Side-chain swaps in an antibody Fv against RNA-binding protein 12

The starting design was an antibody Fv of 226 residues: VH: QVQLVQSGAEVKKPGASVKVSCKAFGYTSTFYTIHWVRQAPGQGLEWVGWISMDEGETNYAQKFQGRVTMTRDTSISTAYMELSRLRSDDTAVYYCARTRGLLPALDIWGQGTMVTVSS VL: DIQMTQSPSSVSASVGDRVTIACRASESISIFVNWYQQRPGKAPQLLIYAASTLESGVPSRFSGSGSGTDFTLTINSLQPEDFATYYCQQFNTRRFTFGGGTKLEIK

Its target was an RRM domain of RNA-binding protein 12 from Pongo abelii: LYVSVHGMPFSAMENDVRDFFHGLRVDAVHLLKDHVGRNNGNGLVKFLSPQDTFEALKRNRMLMIQRYVEVSPATE

Predicted structure:
């Protein structure tokens, strides 16, 4: 299952996203890009289980350094 | 191995300033935050503020606004906390601590720097 | 700033006891609380992240729970090394605050 992540610092990398979800089993991280190939602060994160996905949603509006990051169910 | 090493103990008179350093080893990224937390003898932990190493953004506890300045030098992976107009009740161990990556959790702590303010 | 009120301020207990330490936030903070252990003469160490997630290497006798304003740390069978001071710390806002601490002493 996937969640959408919004509002990350543009410098955030895959390891930073895995750290944000510390304690949960992340399967994959997809950092979204703008039209010139730069990270745009959005991502999709796949978890190994529905329980991990459920726990991930509780981190909605958790700080990543100085920015409040939104975590929501992924839409297709 | 990630480690934070702080500058040595300081003895200051009231009204003076102190600047404590915190050097990070084992990390090459500047994408982390250094927090400063103090502990007066026999007392609890008191958060002073943080500085982001990549952007240099700061946030200070209300109590310290106007007396604390946090800076950093990314070329030597070092953060600084300067506290001015010292009073005897500023006597404390000052810890630096960092977040694990971007997590707002202080999982790596320096050894602490004793600052003594006495006349 | 958000105030974190810990109780009790100290507790005496014996090896093998179950101890519960409480932390109350002055406003709702979701699950955004951490717990730290500080042994005498040492820097604090992160114990529990985000209310209930145990840090790597932390024994399973430790657990955390709560959300909103009320949080607890539970130690289910005290060991000699658990006699320390415990602090909660909120990270709901950019300006962190610690609770006043709970000193756990051997009876």
């Amino acid at each position: 299952l996937y969640v959408s992540v919004h509002g990350m610092p543009f410098s955030a990398m895959e390891n930073d996203v895995r750290d944000f979800f510390h304690g949960l089993r992340v399967d994959a991280v997809h950092l979204l890009k703008d039209h010139v190939g730069r990270n745009n602060g959005n991502g999709l994160v796949k978890f190994l289980s529905p329980q991990d996905t459920f726990e991930a949603l509780k981190r909605n509006r958790m700080l990543m350094i100085q920015r409040y990051v939104e975590v929501s169910p992924a839409t297709e | 191995q990630v480690q934070l090493v702080q500058s040595g103990a300081e003895v200051k008179k009231p009204g003076a300033s102190v600047k404590v350093s915190c050097k990070a080893f084992g990390y090459t990224s500047t994408f982390y935050t250094i927090h400063w937390v103090r502990q007066a003898p026999g007392q609890g932990l008191e958060w002073v503020g943080w500085i982001s190493m990549d952007e240099g953004e700061t946030n200070y506890a209300q109590k310290f606004q106007g007396r604390v300045t946090m800076t950093r030098d990314t070329s030597i992976s070092t953060a600084y906390m300067e506290l001015s107009r010292l009073r005897s009740d500023d006597t404390a161990v000052y810890y630096c601590a960092r977040t694990r990556g971007l997590l707002p959790a202080l999982d790596i702590w320096g050894q602490g720097t004793m600052v003594t303010v006495s006349s | 700033d958000i105030q974190m009120t810990q109780s009790p301020s100290s507790v005496s207990a014996s090896v093998g006891d179950r101890v519960t330490i409480a932390c109350r936030a002055s406003e709702s903070i979701s699950i955004f609380v951490n717990w730290y252990q500080q042994r005498p003469g040492k820097a604090p160490q992160l114990l529990i992240y985000a209310a209930s997630t145990l840090e790597s290497g932390v024994p399973s006798r430790f657990s955390g729970s709560g959300s909103g304003t009320d949080f607890t740390l539970t130690i289910n069978s005290l060991q000699p090394e658990d006699f320390a001071t415990y602090y909660c710390q909120q990270f709901n806002t950019r300006r962190f605050t610690f609770g006043g601490g709970t000193k756990l002493e051997i009876k």

All structures and binding effects here were computed, and experiments might show otherwise. Numbering runs sequentially along each chain. Binder residues are marked VH or VL, and unmarked residues belong to the target.

At the start, VH F31 in CDR-H1 lay against P9, S11, A12, D16 and I65, while VH L102 in CDR-H3 reached from helical D16 to M64 and I65. VH P104, VL F32, VL Y49 and VL F91 gathered around the strand residue M62. H22, in a loop, touched VH L103 and VL Y49 and hydrogen-bonded with VH R100 and VL E55. Q66, in another loop, met VH W50, VH E57 and VL R94. This design was the first running best.

1. VH E55->N / VL R94->L seemed to hurt predicted binding. In CDR-L3, VL R94 had rested on L63, Q66 and Y68 and hydrogen-bonded to the Q66 backbone, whereas VH E55 in CDR-H2 had only grazed R67. The variant, with two charges removed, could not be placed reliably on the target. Neither swap could be blamed alone, and both were dropped.

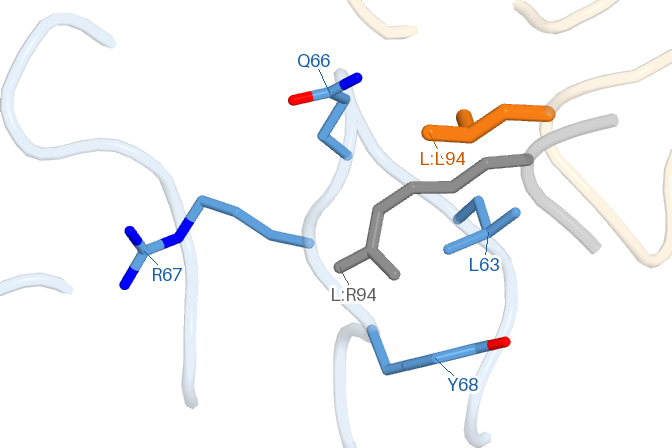
VL R94->L beside L63, Q66, R67 and Y68, with the old side chain gray, the new one orange and target residues blue. In every panel, a dashed line is a polar contact in that particular model; only those that persist from model to model count as bonds in the text.

2. With VH T33->Y / VL I31->Q / VL R94->L, predicted affinity was lower than that of the running best. VH T33 in CDR-H1 had just reached I65, and VL I31 in CDR-L1 had leaned on K58. The swaps added bulk at the first site and polarity at the second, and again removed the arginine that bonded to Q66. No dependable pose emerged to show which mattered, and the starting design stayed.

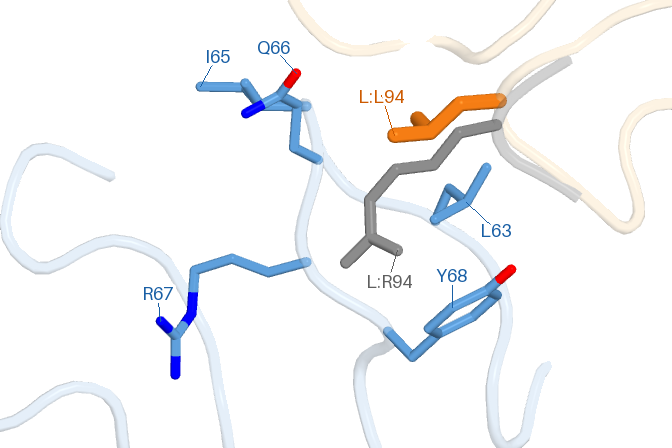
VL R94->L with target residues L63, I65, Q66, R67 and Y68.

3. The computed effect of VH F31->L / VH N59->V / VL N92->H on binding was strongly favorable. The smaller VH L31 kept only A12 and D16 of the ring's partners, but VH T33 now packed against I65 and VH L102 reached F20, suggesting that the loops had settled more snugly. VL N92 in CDR-L3 had merely brushed Y68, whereas VL H92 made a backbone hydrogen bond to it. VL Y49 also gained a bond to the H22 backbone. VH position 59 had no lasting target contact in either form. This trial could not divide the credit, and all three swaps entered the running best.

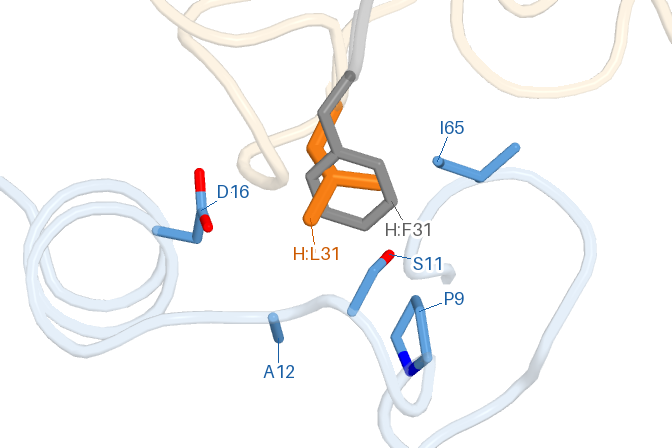
VH F31->L with target residues P9, S11, A12, D16 and I65.

4. The VH R100->Y / VH G101->F / VL A50->G variant was expected to bind far more weakly than the running best. VH R100 had lain against H22, while VH G101 and VL A50 had only skimmed D19 and M62, respectively. Two adjacent aromatic rings may have crowded CDR-H3 or changed its shape, though without a trustworthy pose this remained a guess. The swaps were discarded.

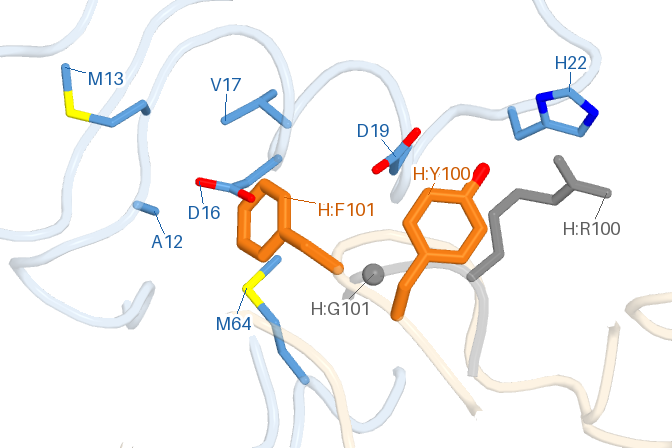
VH R100->Y / VH G101->F laid onto the earlier design's pose, near target residues including D16, D19, H22 and M64.

5. For VL Y49->F, the prediction was essentially no change in affinity. This framework tyrosine had packed against H22 and hydrogen-bonded to the backbone of H22 and G23. Phenylalanine, lacking the hydroxyl, lost those bonds but touched H22 and M62. Meanwhile H22 traded VH R100 for VH L103 and VL E55, and VH L31 shifted from A12 and D16 to S11. The new contacts may have offset the lost ones. The running best kept tyrosine.

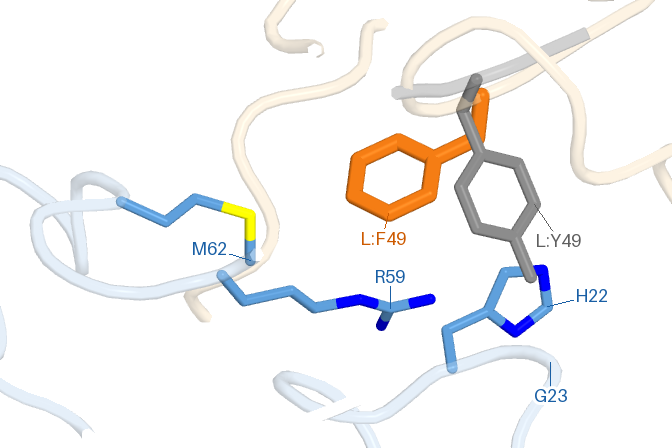
VL Y49->F with target residues H22, G23, R59 and M62.

6. VL T53->N seemed to help predicted binding. This CDR-L2 position lay at the rim of the interface, where threonine and asparagine alike made only glancing contact with helical R59. The contacts did not explain the gain. VL N53 joined the running best.

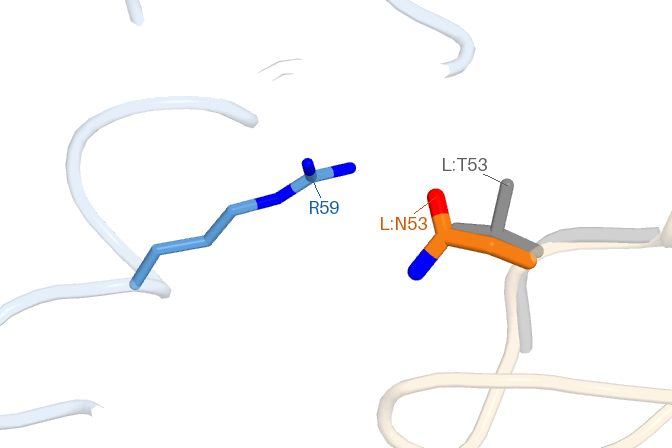
VL T53->N beside target residue R59.

7. The modelled affinity of the VL R94->Q variant was about the same as that of the running best. Glutamine preserved both the packing against Q66 and the hydrogen bond to its backbone, and also touched L63. A positive charge therefore appeared unnecessary here. The swap was not carried forward.

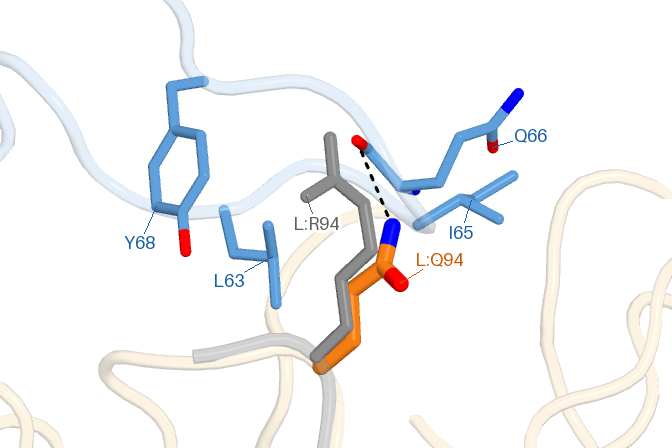
VL R94->Q with target residues L63, I65, Q66 and Y68.

8. VH L31->F / VL H92->K had a strongly unfavorable computed effect on binding. The restored ring added P9 and I65 to the contacts with A12 and D16, and VH E57 gained packing against Q66. VL K92 kept the backbone bond to Y68, as a different side chain often can. The contacts gave no clear reason for the loss, a reminder that touching more residues need not mean fitting better. Neither swap was kept.

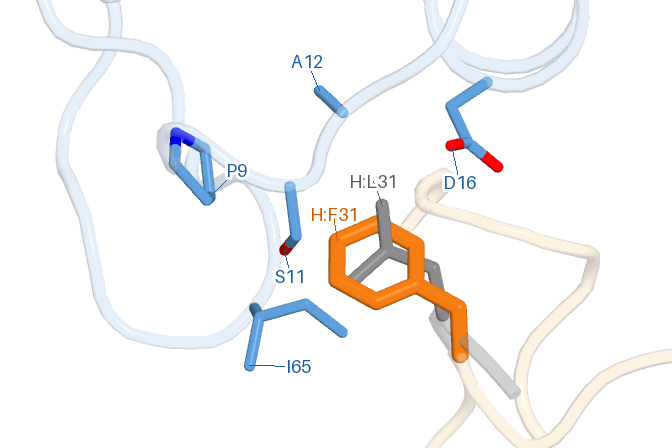
VH L31->F with target residues P9, S11, A12, D16 and I65.

9. The VH L102->S variant was expected to bind much more weakly than the running best. Leucine had spanned D16, F20, M64 and I65. Serine still touched D16 and I65 and formed hydrogen bonds with the backbone of D16, F20 and I65, but no longer packed against F20 or M64. VH W50 also lost I65, and contacts around Q66 were rearranged. Because polar groups must give up water to bond at an interface, the new bonds probably could not repay the lost hydrophobic burial. Leucine stayed.

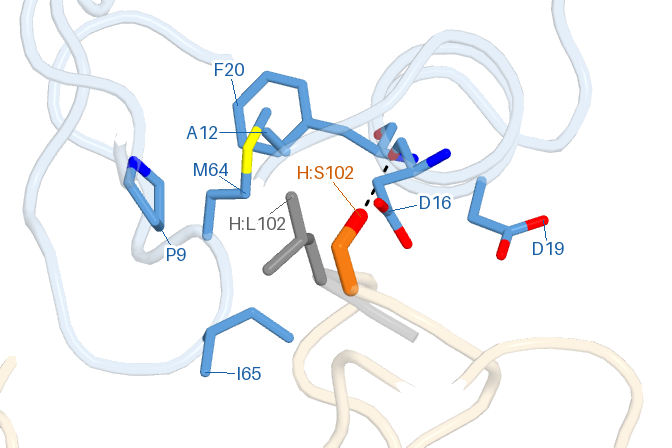
VH L102->S among target residues including D16, F20, M64 and I65.

10. For VL Y49->N / VL N53->D, the prediction was a large loss of affinity. VL D53 formed a salt bridge with R59, and a few VH contacts appeared elsewhere. However, the short VL N49 hardly reached H22, giving up the tyrosine's packing and backbone bond. Since phenylalanine had been tolerated in trial 5, losing the ring was a plausible cause, although the aspartate was not tested alone. The running best was unchanged.

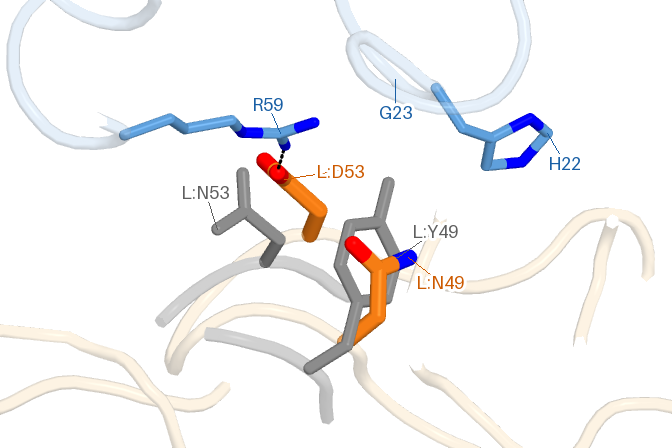
VL Y49->N / VL N53->D with target residues H22, G23 and R59.

11. VH L31->D seemed to hurt predicted binding severely. Leucine had rested on A12 and D16, and the variant gave no reliable pose. A likely reason was that aspartate removed nonpolar surface while bringing a negative charge close to acidic D16 and D19. VH L31 was retained.

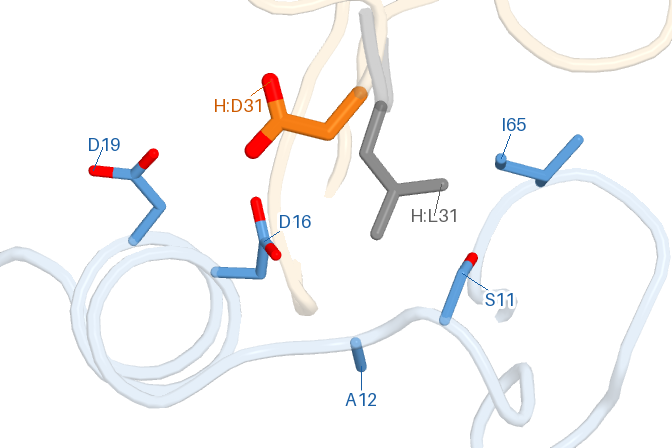
VH L31->D laid onto the earlier design's pose, with target residues S11, A12, D16, D19 and I65.

12. With VH G101->N, modelled affinity was far lower than that of the running best. Glycine had scarcely touched D19, and the variant's placement was uncertain. Together with trial 4, this suggested that CDR-H3 needed either the space glycine leaves or the backbone angles it allows. Glycine was kept.

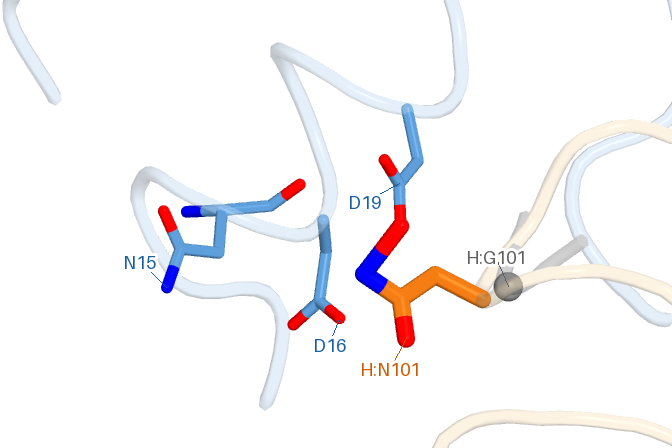
VH G101->N with target residues N15, D16 and D19.

13. The computed effect of VH E57->D / VL R94->L on binding was favorable. In CDR-H2, VH D57 held the hydrogen bond to Q66 with a shorter, less flexible side chain. VL L94 gave up the bond to the Q66 backbone but packed against both Q66 and L63, a suitable nonpolar partner. The same leucine had appeared in the losses of trials 1 and 2, so its value may have depended on the accompanying residues, or the aspartate may have supplied the gain. Both swaps entered the running best.

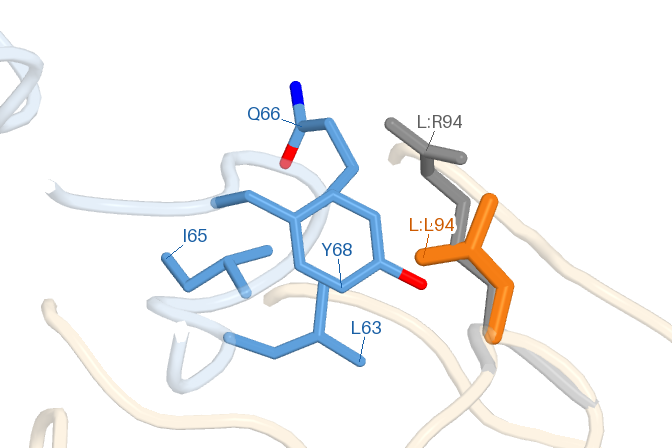
VL R94->L with target residues L63, I65, Q66 and Y68.

14. The VH L31->F variant was expected to bind far more weakly than the running best. Leucine by now touched A12, D16 and I65. Phenylalanine lost A12, and VH L102 lost F20, although VL F32 picked up R59. The rigid ring may have kept the neighboring loop from seating fully. This single swap isolated the preference for leucine, and suggested that VH position 31 had contributed in trials 3 and 8. It was dropped.

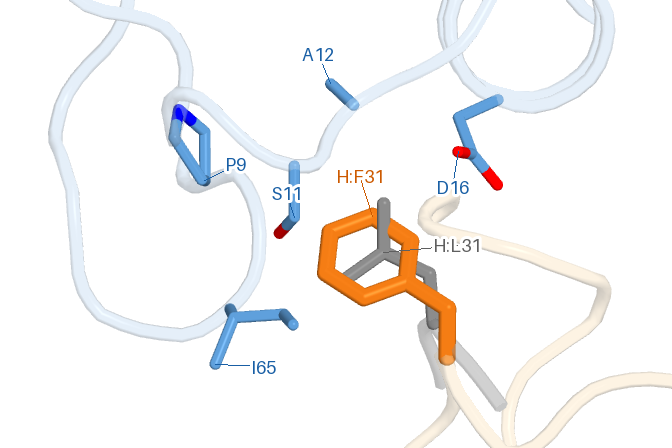
VH L31->F beside target residues P9, S11, A12, D16 and I65.

15. For VH S29->Y / VH R100->K / VH L102->N, the prediction was a large loss of affinity. VH S29 had only brushed D16, VH R100 had lain against H22, and VH L102 had covered D16, F20, M64 and I65. No convincing pose was found. A polar replacement for that leucine echoed trial 9, but the other swaps could have contributed. None was kept.

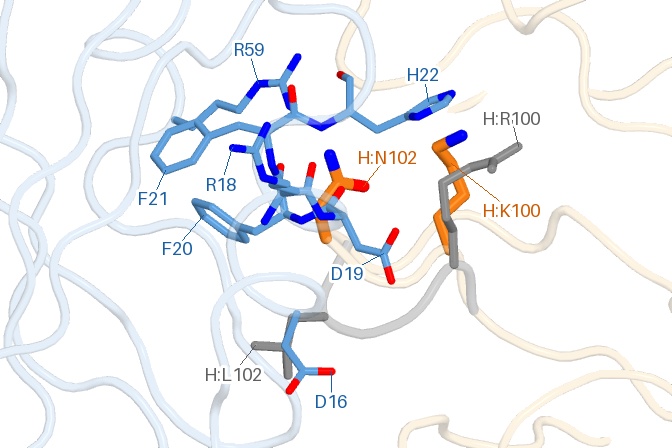
VH R100->K / VH L102->N laid onto the earlier design's pose, near target residues including D16, D19, F20 and H22.

16. VH L31->F / VH D57->E / VL F91->Y seemed to hurt predicted binding greatly. The swaps restored the ring near D16, lengthened the acid that bonded to Q66, and added a hydroxyl to a CDR-L3 ring resting on M62. The variant could not be positioned with confidence. Given trial 14, VH F31 might have sufficed for the loss, so little could be concluded about the other two. The running best stood.

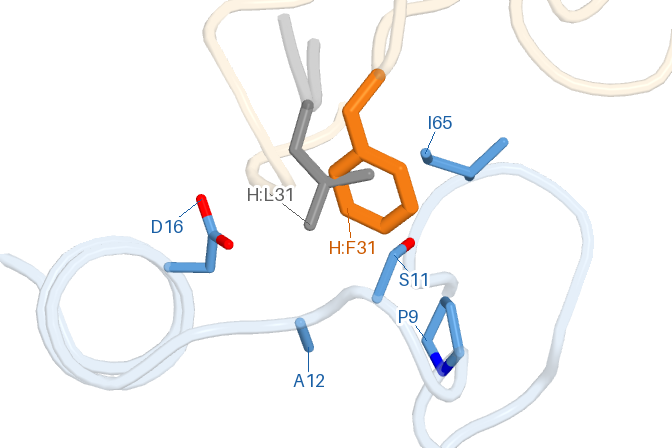
VH L31->F shown with target residues P9, S11, A12, D16 and I65.

The best design overall came from trial 13: VH: QVQLVQSGAEVKKPGASVKVSCKAFGYTSTLYTIHWVRQAPGQGLEWVGWISMDEGDTVYAQKFQGRVTMTRDTSISTAYMELSRLRSDDTAVYYCARTRGLLPALDIWGQGTMVTVSS VL: DIQMTQSPSSVSASVGDRVTIACRASESISIFVNWYQQRPGKAPQLLIYAASNLESGVPSRFSGSGSGTDFTLTINSLQPEDFATYYCQQFHTLRFTFGGGTKLEIK

It carried VH F31->L / VH E57->D / VH N59->V and VL T53->N / VL N92->H / VL R94->L. It was predicted to bind far better than the starting design, and its interface was modelled with confidence.

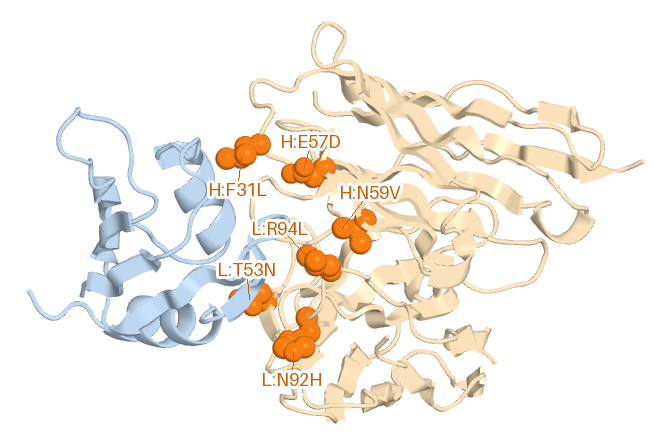
The whole final complex, with the target pale blue, the binder pale orange and the side chains that differ from the start as orange spheres.

For this target, the predictions favored nonpolar cover over F20 and the stretch from M62 to I65. The clearest preferences were leucine at VH 102, bridging the helix to M64 and I65, leucine at VH 31, against A12, D16 and I65, and glycine at VH 101. VH T33 and VH W50 also met I65, while VH P104, VL F32 and VL F91 surrounded M62, though none of these was tested alone.

Around that core, the predictions favored an aromatic ring at VL 49 against H22, with or without a hydroxyl, and asparagine at VL 53. Aspartate at VH 57 and leucine at VL 94 suited Q66 and L63 as a pair, and VL H92, with its backbone bond to Y68, was likewise supported only in combination. The predictions argued against phenylalanine or aspartate at VH 31, added bulk at VH 101, a small polar residue at VH 102, and trading close packing for extra hydrogen bonds or a salt bridge.